# Side-chain preferences of a nanobody modelled against a NifU family protein

A phenylalanine is the only aromatic residue in the site examined here, on a NifU family protein (possibly a single domain of it) from a Chloroflexota bacterium. Around it lie helical surfaces bearing methionines and charged residues, and a short loop. The binder is a nanobody, mutated in steps that are each compared with the best design so far, the incumbent. Every structure and every statement about binding comes from computation, not experiment.

Target sequence: MRDQIEGVLEKFRPGFQADGADLALGNVDGGNVEVKLLVGPNTCEECMLPPDQLEKMFEMSIKQSVATVQSVKVVREEALT

Starting nanobody: EVQLQASGGGLVQAGGSLRLSCAASGSIRIVLQMAWYRQSPGKERELVAKSVLDYTLYADSVKGRFTISNDAAKNTVDLQMNSLKPEDTAVYYCNAVVLLDSVPPNPLDAVWGQGTQVTVSS

Structure prediction before any mutation:
Amino acid sequence: MRDQIEGVLEKFRPGFQADGADLALGNVDGGNVEVKLLVGPNTCEECMLPPDQLEKMFEMSIKQSVATVQSVKVVREEALT
Amino acid sequence: EVQLQASGGGLVQAGGSLRLSCAASGSIRIVLQMAWYRQSPGKERELVAKSVLDYTLYADSVKGRFTISNDAAKNTVDLQMNSLKPEDTAVYYCNAVVLLDSVPPNPLDAVWGQGTQVTVSS
Repeated sequence: MRDQIEGVLEKFRPGFQADGADLALGNVDGGNVEVKLLVGPNTCEECMLPPDQLEKMFEMSIKQSVATVQSVKVVREEALT
Repeated sequence: EVQLQASGGGLVQAGGSLRLSCAASGSIRIVLQMAWYRQSPGKERELVAKSVLDYTLYADSVKGRFTISNDAAKNTVDLQMNSLKPEDTAVYYCNAVVLLDSVPPNPLDAVWGQGTQVTVSS
């Protein structure tokens, strides 16, 4: 499950990196997936969708590869320098 | 395989308008996201506008001047650029995240189009 979810996230990473952010897979608990939005001083904050829209986008995308996923939570993390 | 075709660039006077178009071709089931980025010489690529499902987002520098619109039937997204300034001079790239008709382990694909030059003269 984690490898399949990471494969989906890898398709999104270049777009987020272009905006000065990145993505990482967090906790996976049953059908509940945590996606970390990695941000830092160079992140284009105006480029980011609202959290609920990001969650909807990732949920739809991940479900296409991993049908048992039920929800995605996006958690912001100040991890980029 | 999916390909993006960007068009509509050119030379225009400051205050003028241009309309860019980005067409996705291939065996696409759904277009999840389409976006326009731009890159000026000596600068990093920056977001201009993004359309994700039914949500649209614009960079602050273009709000009120640029409008993104899509045609799901044609798998196209257009960028109407009004009140152009010399600072808008750049190569404009479109990007899409799509779901394919095929059934690979991961039906998602992320694609960048070739750039189209926009030059705004003062």

Nanobody numbering is sequential and follows no antibody scheme. Initially, CDR1 meets target M60 and Q64, CDR2 covers the region from target C47 to M60, and CDR3 lies against target K11, F12 and Q64. Nanobody K50 forms a salt bridge with target D19.

## 1. V52A

V52A, in CDR2, scores above the starting design and becomes the incumbent. Valine touches target L49 and M57, whereas alanine reaches only L49. The nanobody also loses contacts with target E46, and its L57 leaves target L49. Relief of crowding is conceivable, but these losses do not explain the gain.

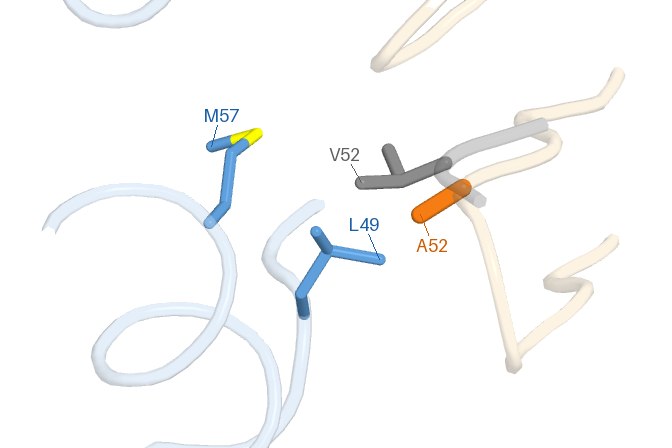
V52A beside target L49 and M57, with the old side chain gray, the new one orange and target residues blue. The close-ups each come from a single predicted structure, whose polar contacts are dashed; the description keeps to bonds found in a majority of the models.

## 2. N106E

The calculation disfavors N106E in CDR3. Asparagine hydrogen-bonds to the backbone of target G7 and rests against V8, while glutamate merely grazes K11. A carboxylate cannot donate a hydrogen bond as the amide does, and the nearby lysine seems to offer little compensation.

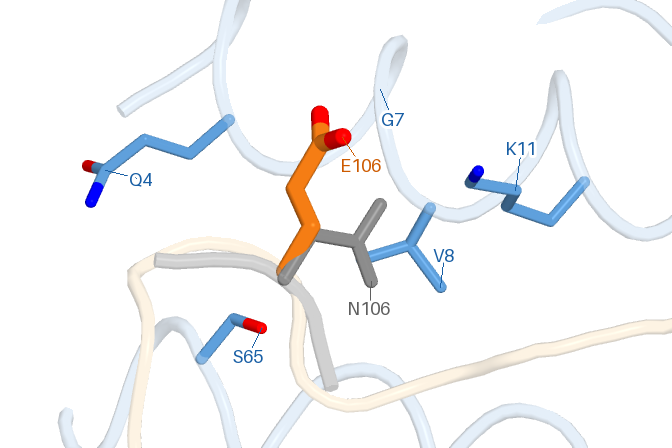
N106E with target G7, V8 and K11.

## 3. L32Q

With L32Q in CDR1, the modelled interface deteriorates sharply. Leucine's packing against target M57 and M60 gives way to a hydrogen bond with S61, and nanobody R29 loses its bond to target Q64. A polar amide is probably a poor substitute for a hydrocarbon between methionines.

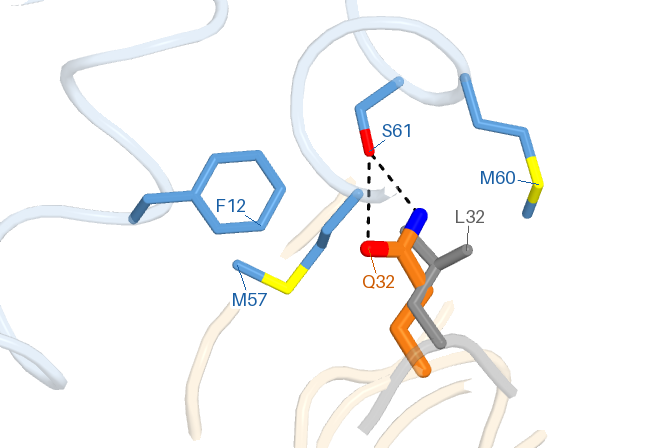
L32Q among target M57, M60 and S61.

## 4. L57H

L57H, in CDR2, scores far below the incumbent. Leucine lies against target C47, but histidine turns to E46 and hydrogen-bonds to its backbone. Nanobody K50 also loses contact with target L49. The new bond apparently fails to offset the disturbed packing along this loop.

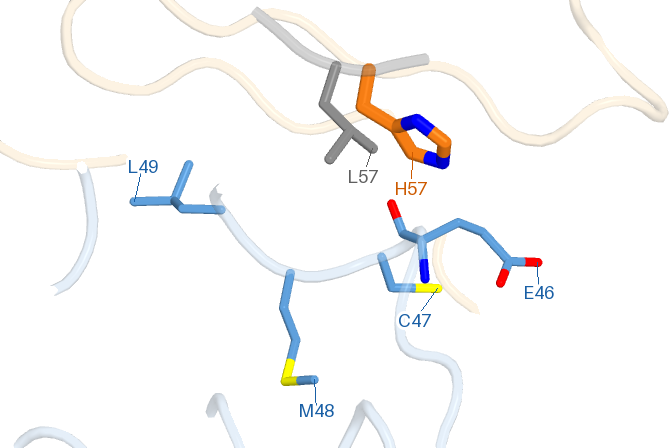
L57H near target E46 and C47.

## 5. V97R

V97R, at the base of CDR3, is predicted to destabilize the complex severely. Arginine keeps valine's contact with target F12 and adds M57, but nanobody L32 leaves target M60 and N106 leaves target G7 and V8. Placing a charge in these nonpolar surroundings is a likely cost.

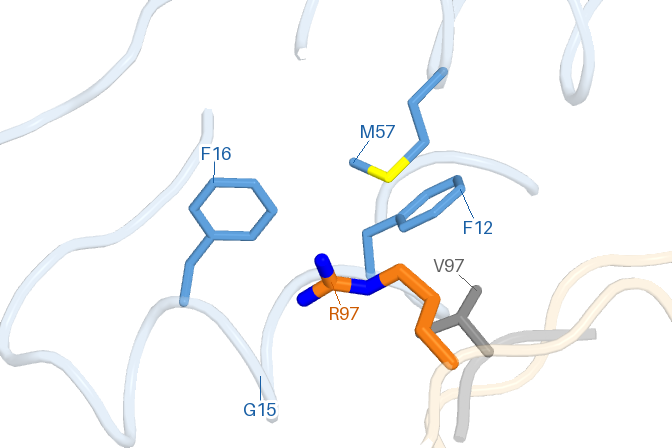
V97R beside target F12 and M57.

## 6. A110S

The CDR3 mutation A110S is inferior by the score. Both side chains only brush target K11, so the hydroxyl finds no evident partner. Nanobody V97 remains the valine of the incumbent, and L108 gains contact with target S61. The contacts give no clear reason for the decline.

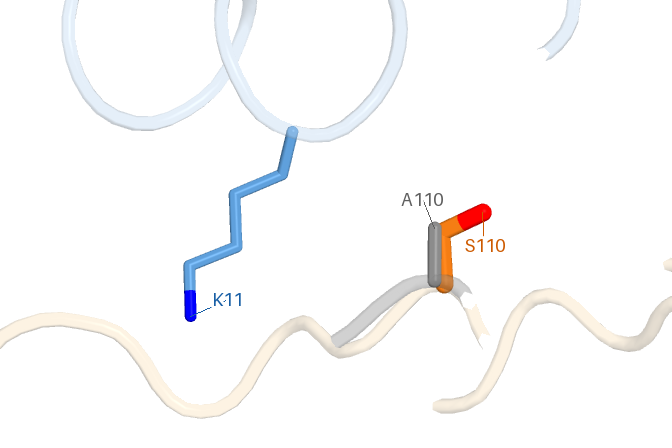
A110S near target K11.

## 7. V97W

V97W leaves the score essentially unchanged, and valine is retained. Tryptophan extends the contact with target F12 to G15, F16 and M57, while nanobody L99 shifts from target Q64 to M60 and S61, and K50 loses target L49. A large aromatic group can fit here, though rearrangement may cancel its benefit.

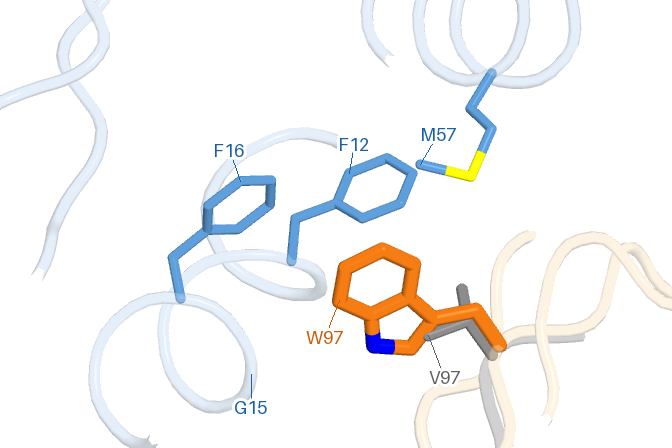
V97W with target F12, G15, F16 and M57.

## 8. L99T+P105S+P107Q

The CDR3 combination L99T+P105S+P107Q is strongly disfavored by the calculation. Threonine preserves leucine's contact with target Q64, but position 105 loses its backbone hydrogen bond to target S65 and position 107 disengages from Q64. Nanobody N106 and R29 also lose their hydrogen bonds. Removing the prolines may loosen the loop, although no single mutation can be blamed.

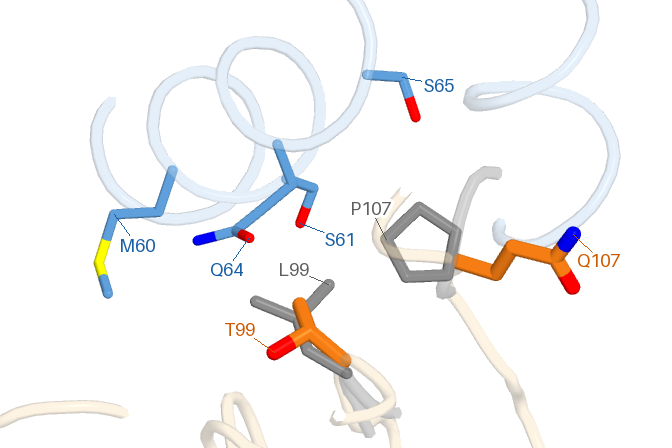
L99T and P107Q near target M60, S61, Q64 and S65.

## 9. D54Y

D54Y, in CDR2, scores about level with the incumbent and is not adopted. Aspartate forms a salt bridge with target K56, whereas tyrosine only skims Q53 and K56. The ion pair seems to contribute little, as is common where water competes for charges.

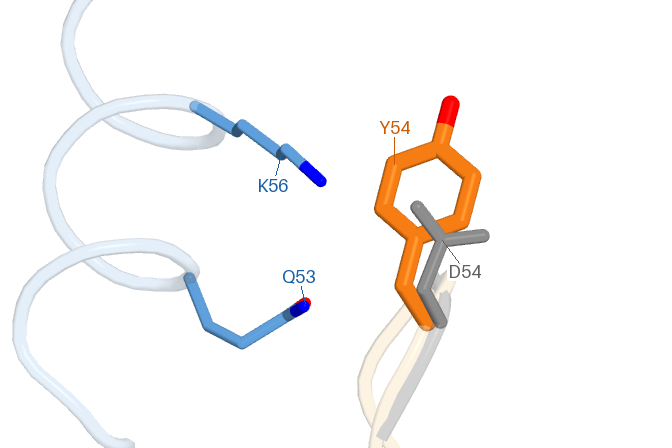
D54Y beside target Q53 and K56.

## 10. L108V

The modelled interface improves with L108V in CDR3, which joins V52A in the incumbent. Valine keeps leucine's contacts with target K11 and F12 and exchanges V8 for S61. Nanobody L32 now reaches target F12, and L99 moves from target Q64 to M60 and S61. The shorter side chain may let its neighbors settle against the helices.

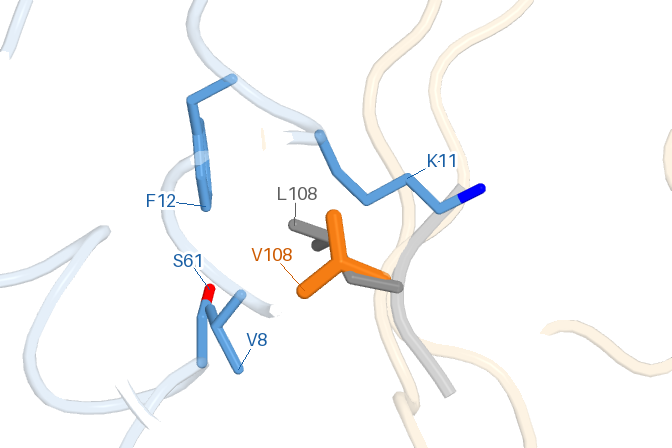
L108V among target V8, K11, F12 and S61.

## 11. I30L+L32F+K50R

Spanning CDR1 and CDR2, I30L+L32F+K50R is far inferior by the score. Position 30 largely withdraws from target M60, and position 32 trades F12 for S61 while keeping the methionines. Arginine preserves lysine's contacts with target C47 and L49 but not the salt bridge to D19. That loss is a plausible cause, though it cannot be separated from the CDR1 changes.

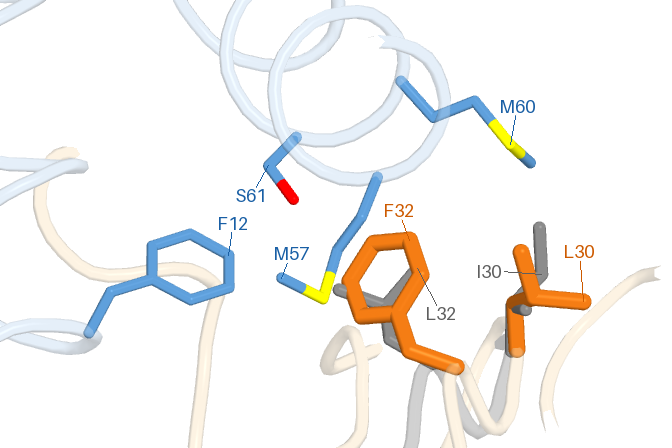
I30L and L32F near target F12, M57, M60 and S61.

## 12. Q33L+P107L+A110G

Q33L+P107L+A110G is predicted to stabilize the complex, and all three mutations enter the incumbent. In CDR1, glutamine only grazes target L49 and M57, whereas leucine nestles against F12 and M57, contacts that nanobody L32 relinquishes. Position 107 leaves target Q64 and S65, and position 110 stays marginal. Framework Y37 gains a hydrogen bond to the backbone of target G15. The new hydrophobic packing is an attractive explanation, but the credit belongs to the combination.

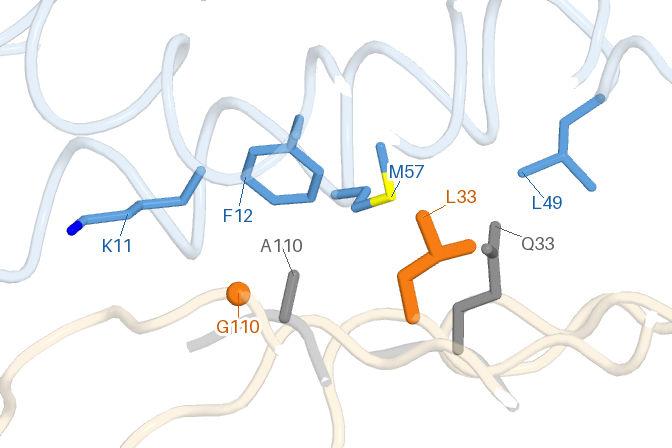
Q33L and A110G with target K11, F12, L49 and M57.

## 13. L32V

L32V scores below the new incumbent. Leucine touches target M60 and S61, while valine touches F12, M57 and M60. Nanobody Y37 loses its bond to target G15, and V108 leaves target K11 and S61. Since valine is also hydrophobic, shape presumably matters here as well as polarity.

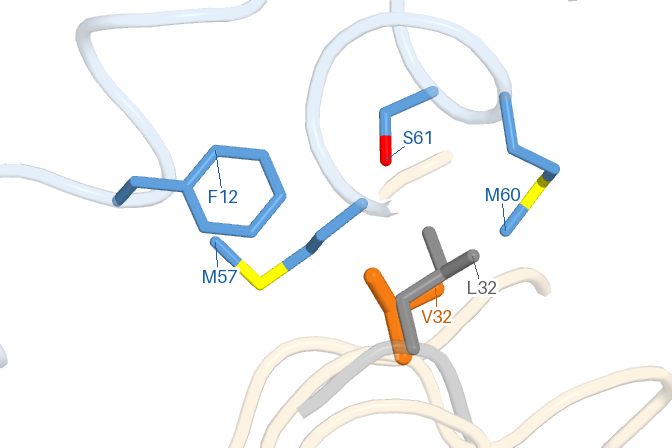
L32V among target F12, M57, M60 and S61.

## 14. N106E

Applied to the present incumbent, N106E is disfavored by the calculation. Asparagine now only brushes target Q64, and glutamate makes no lasting contact. Nanobody L107 moves onto target V8 and K11 as V108 leaves K11 and S61. With no bond to target G7 at stake this time, an effect on CDR3 conformation may better explain both results.

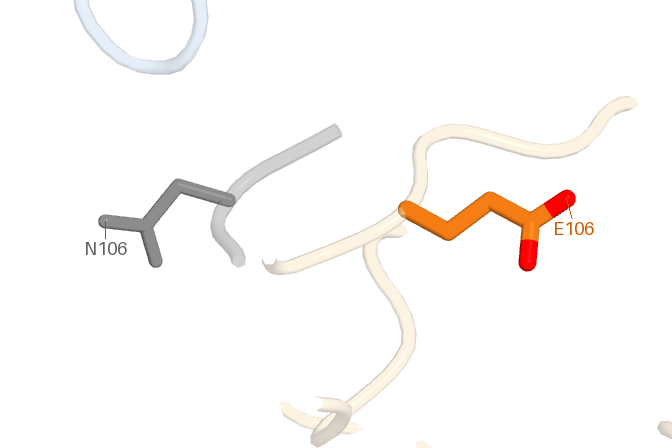
N106E with the old binder overlaid on the new pose and no target residue close enough to be drawn.

## 15. V97L

The modelled interface deteriorates greatly with V97L. Both residues touch target K11 and F12, but nanobody L33 loses target F12, L32 loses target S61, and Y37 loses its bond to target G15. Leucine may displace its neighbors. Size alone is not the explanation, since tryptophan is tolerated in the earlier background.

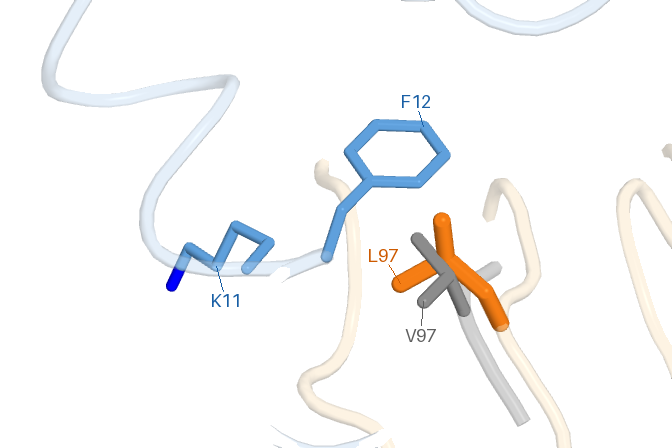
V97L beside target K11 and F12.

## 16. L32Y

By the score, L32Y is inferior to the incumbent. Tyrosine keeps leucine's contacts with target M60 and S61 and adds F12. However, nanobody Y37 loses its bond to target G15 and its packing with D19, and V108 leaves target K11. The ring seems to gain local contact at the expense of the wider fit.

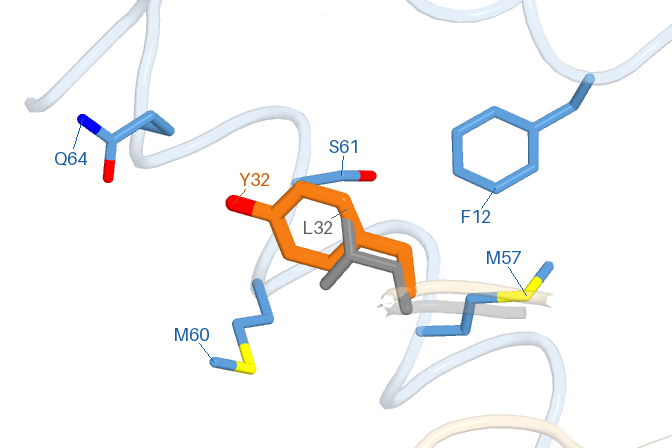
L32Y with target F12, M60 and S61.

## 17. I30M+L57K+D109Q

The calculation is roughly indifferent to I30M+L57K+D109Q, so the incumbent stands. Position 30 loosens its hold on target M60, and position 109 in CDR3 loses its salt bridge to target K11. At position 57, lysine gives up target C47 but lies along L49 and hydrogen-bonds to the backbone of E46 and M48. Gains and losses may balance, though the individual effects are unresolved.

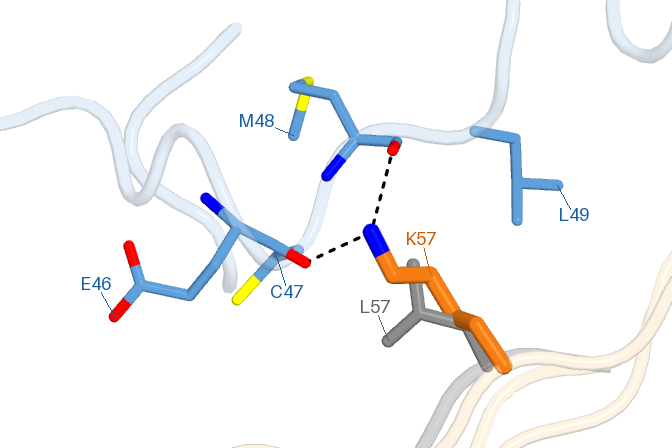
L57K beside target E46, C47, M48 and L49.

## 18. Y55G

Y55G, in CDR2, is predicted to destabilize the complex greatly. Tyrosine spreads across target L49, P50 and Q53, whereas the glycine variant yields no reliable model of the complex. Removing the ring probably sacrifices an important packing surface and makes the loop more flexible.

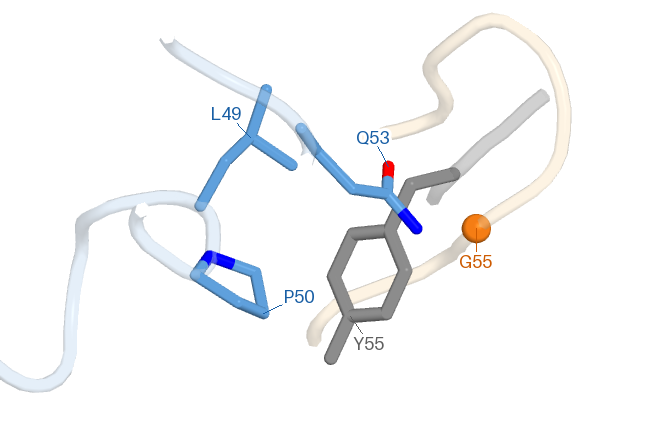
Y55G near target L49, P50 and Q53.

## 19. L57Q

L57Q falls far below the incumbent in score. Leucine rests against target C47, but the glutamine variant cannot be placed with confidence, so its contacts are unknown. Like histidine, glutamine may fit this loop poorly. Polarity need not be prohibitive, given the neutral combination containing lysine, whose long aliphatic stem can still pack.

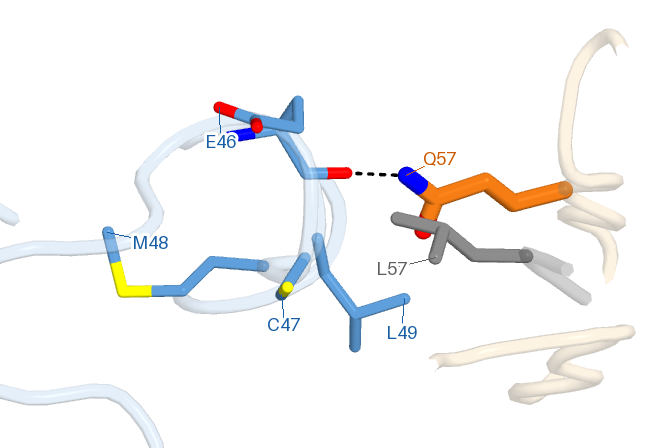
L57Q near target E46, C47, M48 and L49.

## The resulting design

The best design carries Q33L+V52A+P107L+L108V+A110G. It scores far above the starting nanobody, and its interface is predicted with confidence.

Final nanobody: EVQLQASGGGLVQAGGSLRLSCAASGSIRIVLLMAWYRQSPGKERELVAKSALDYTLYADSVKGRFTISNDAAKNTVDLQMNSLKPEDTAVYYCNAVVLLDSVPPNLVDGVWGQGTQVTVSS

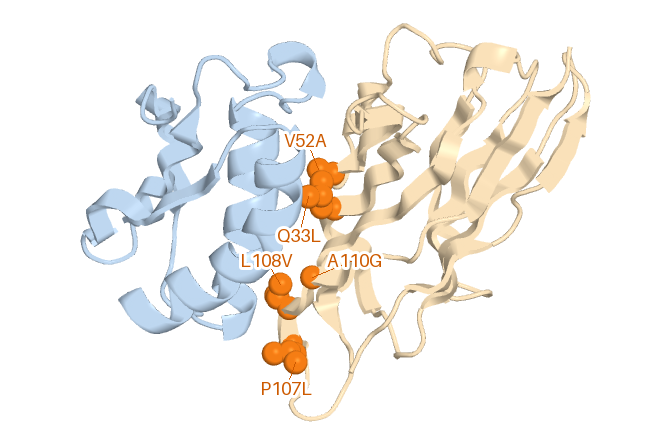
The final complex, with the target pale blue, the nanobody pale orange and side chains differing from the start as orange spheres.

## What the target asks of a binder

The predictions favor closely fitted aliphatic side chains over target F12, M57 and M60: leucine at nanobody positions 32 and 33, the latter tested only in combination, and valine at 97. Valine is also preferred to leucine at 108, against target K11 and S61, and alanine to valine at 52. Along the target loop, they favor the ring of Y55 over L49 and P50, and leucine at 57 against C47.

The best model also retains polar anchors. Nanobody K50 pairs with target D19 and the backbone of C47, while Y37 bonds to target D19 and the backbone of G15. The salt bridge from nanobody D54 to target K56 appears dispensable.

The calculations argue against glutamine, valine or tyrosine at 32, arginine or leucine at 97, histidine or glutamine at 57, glycine at 55, glutamate at 106 and serine at 110. Added contact at a mutated position often accompanies losses elsewhere, so the predictions favor side chains that fit without unsettling their neighbors.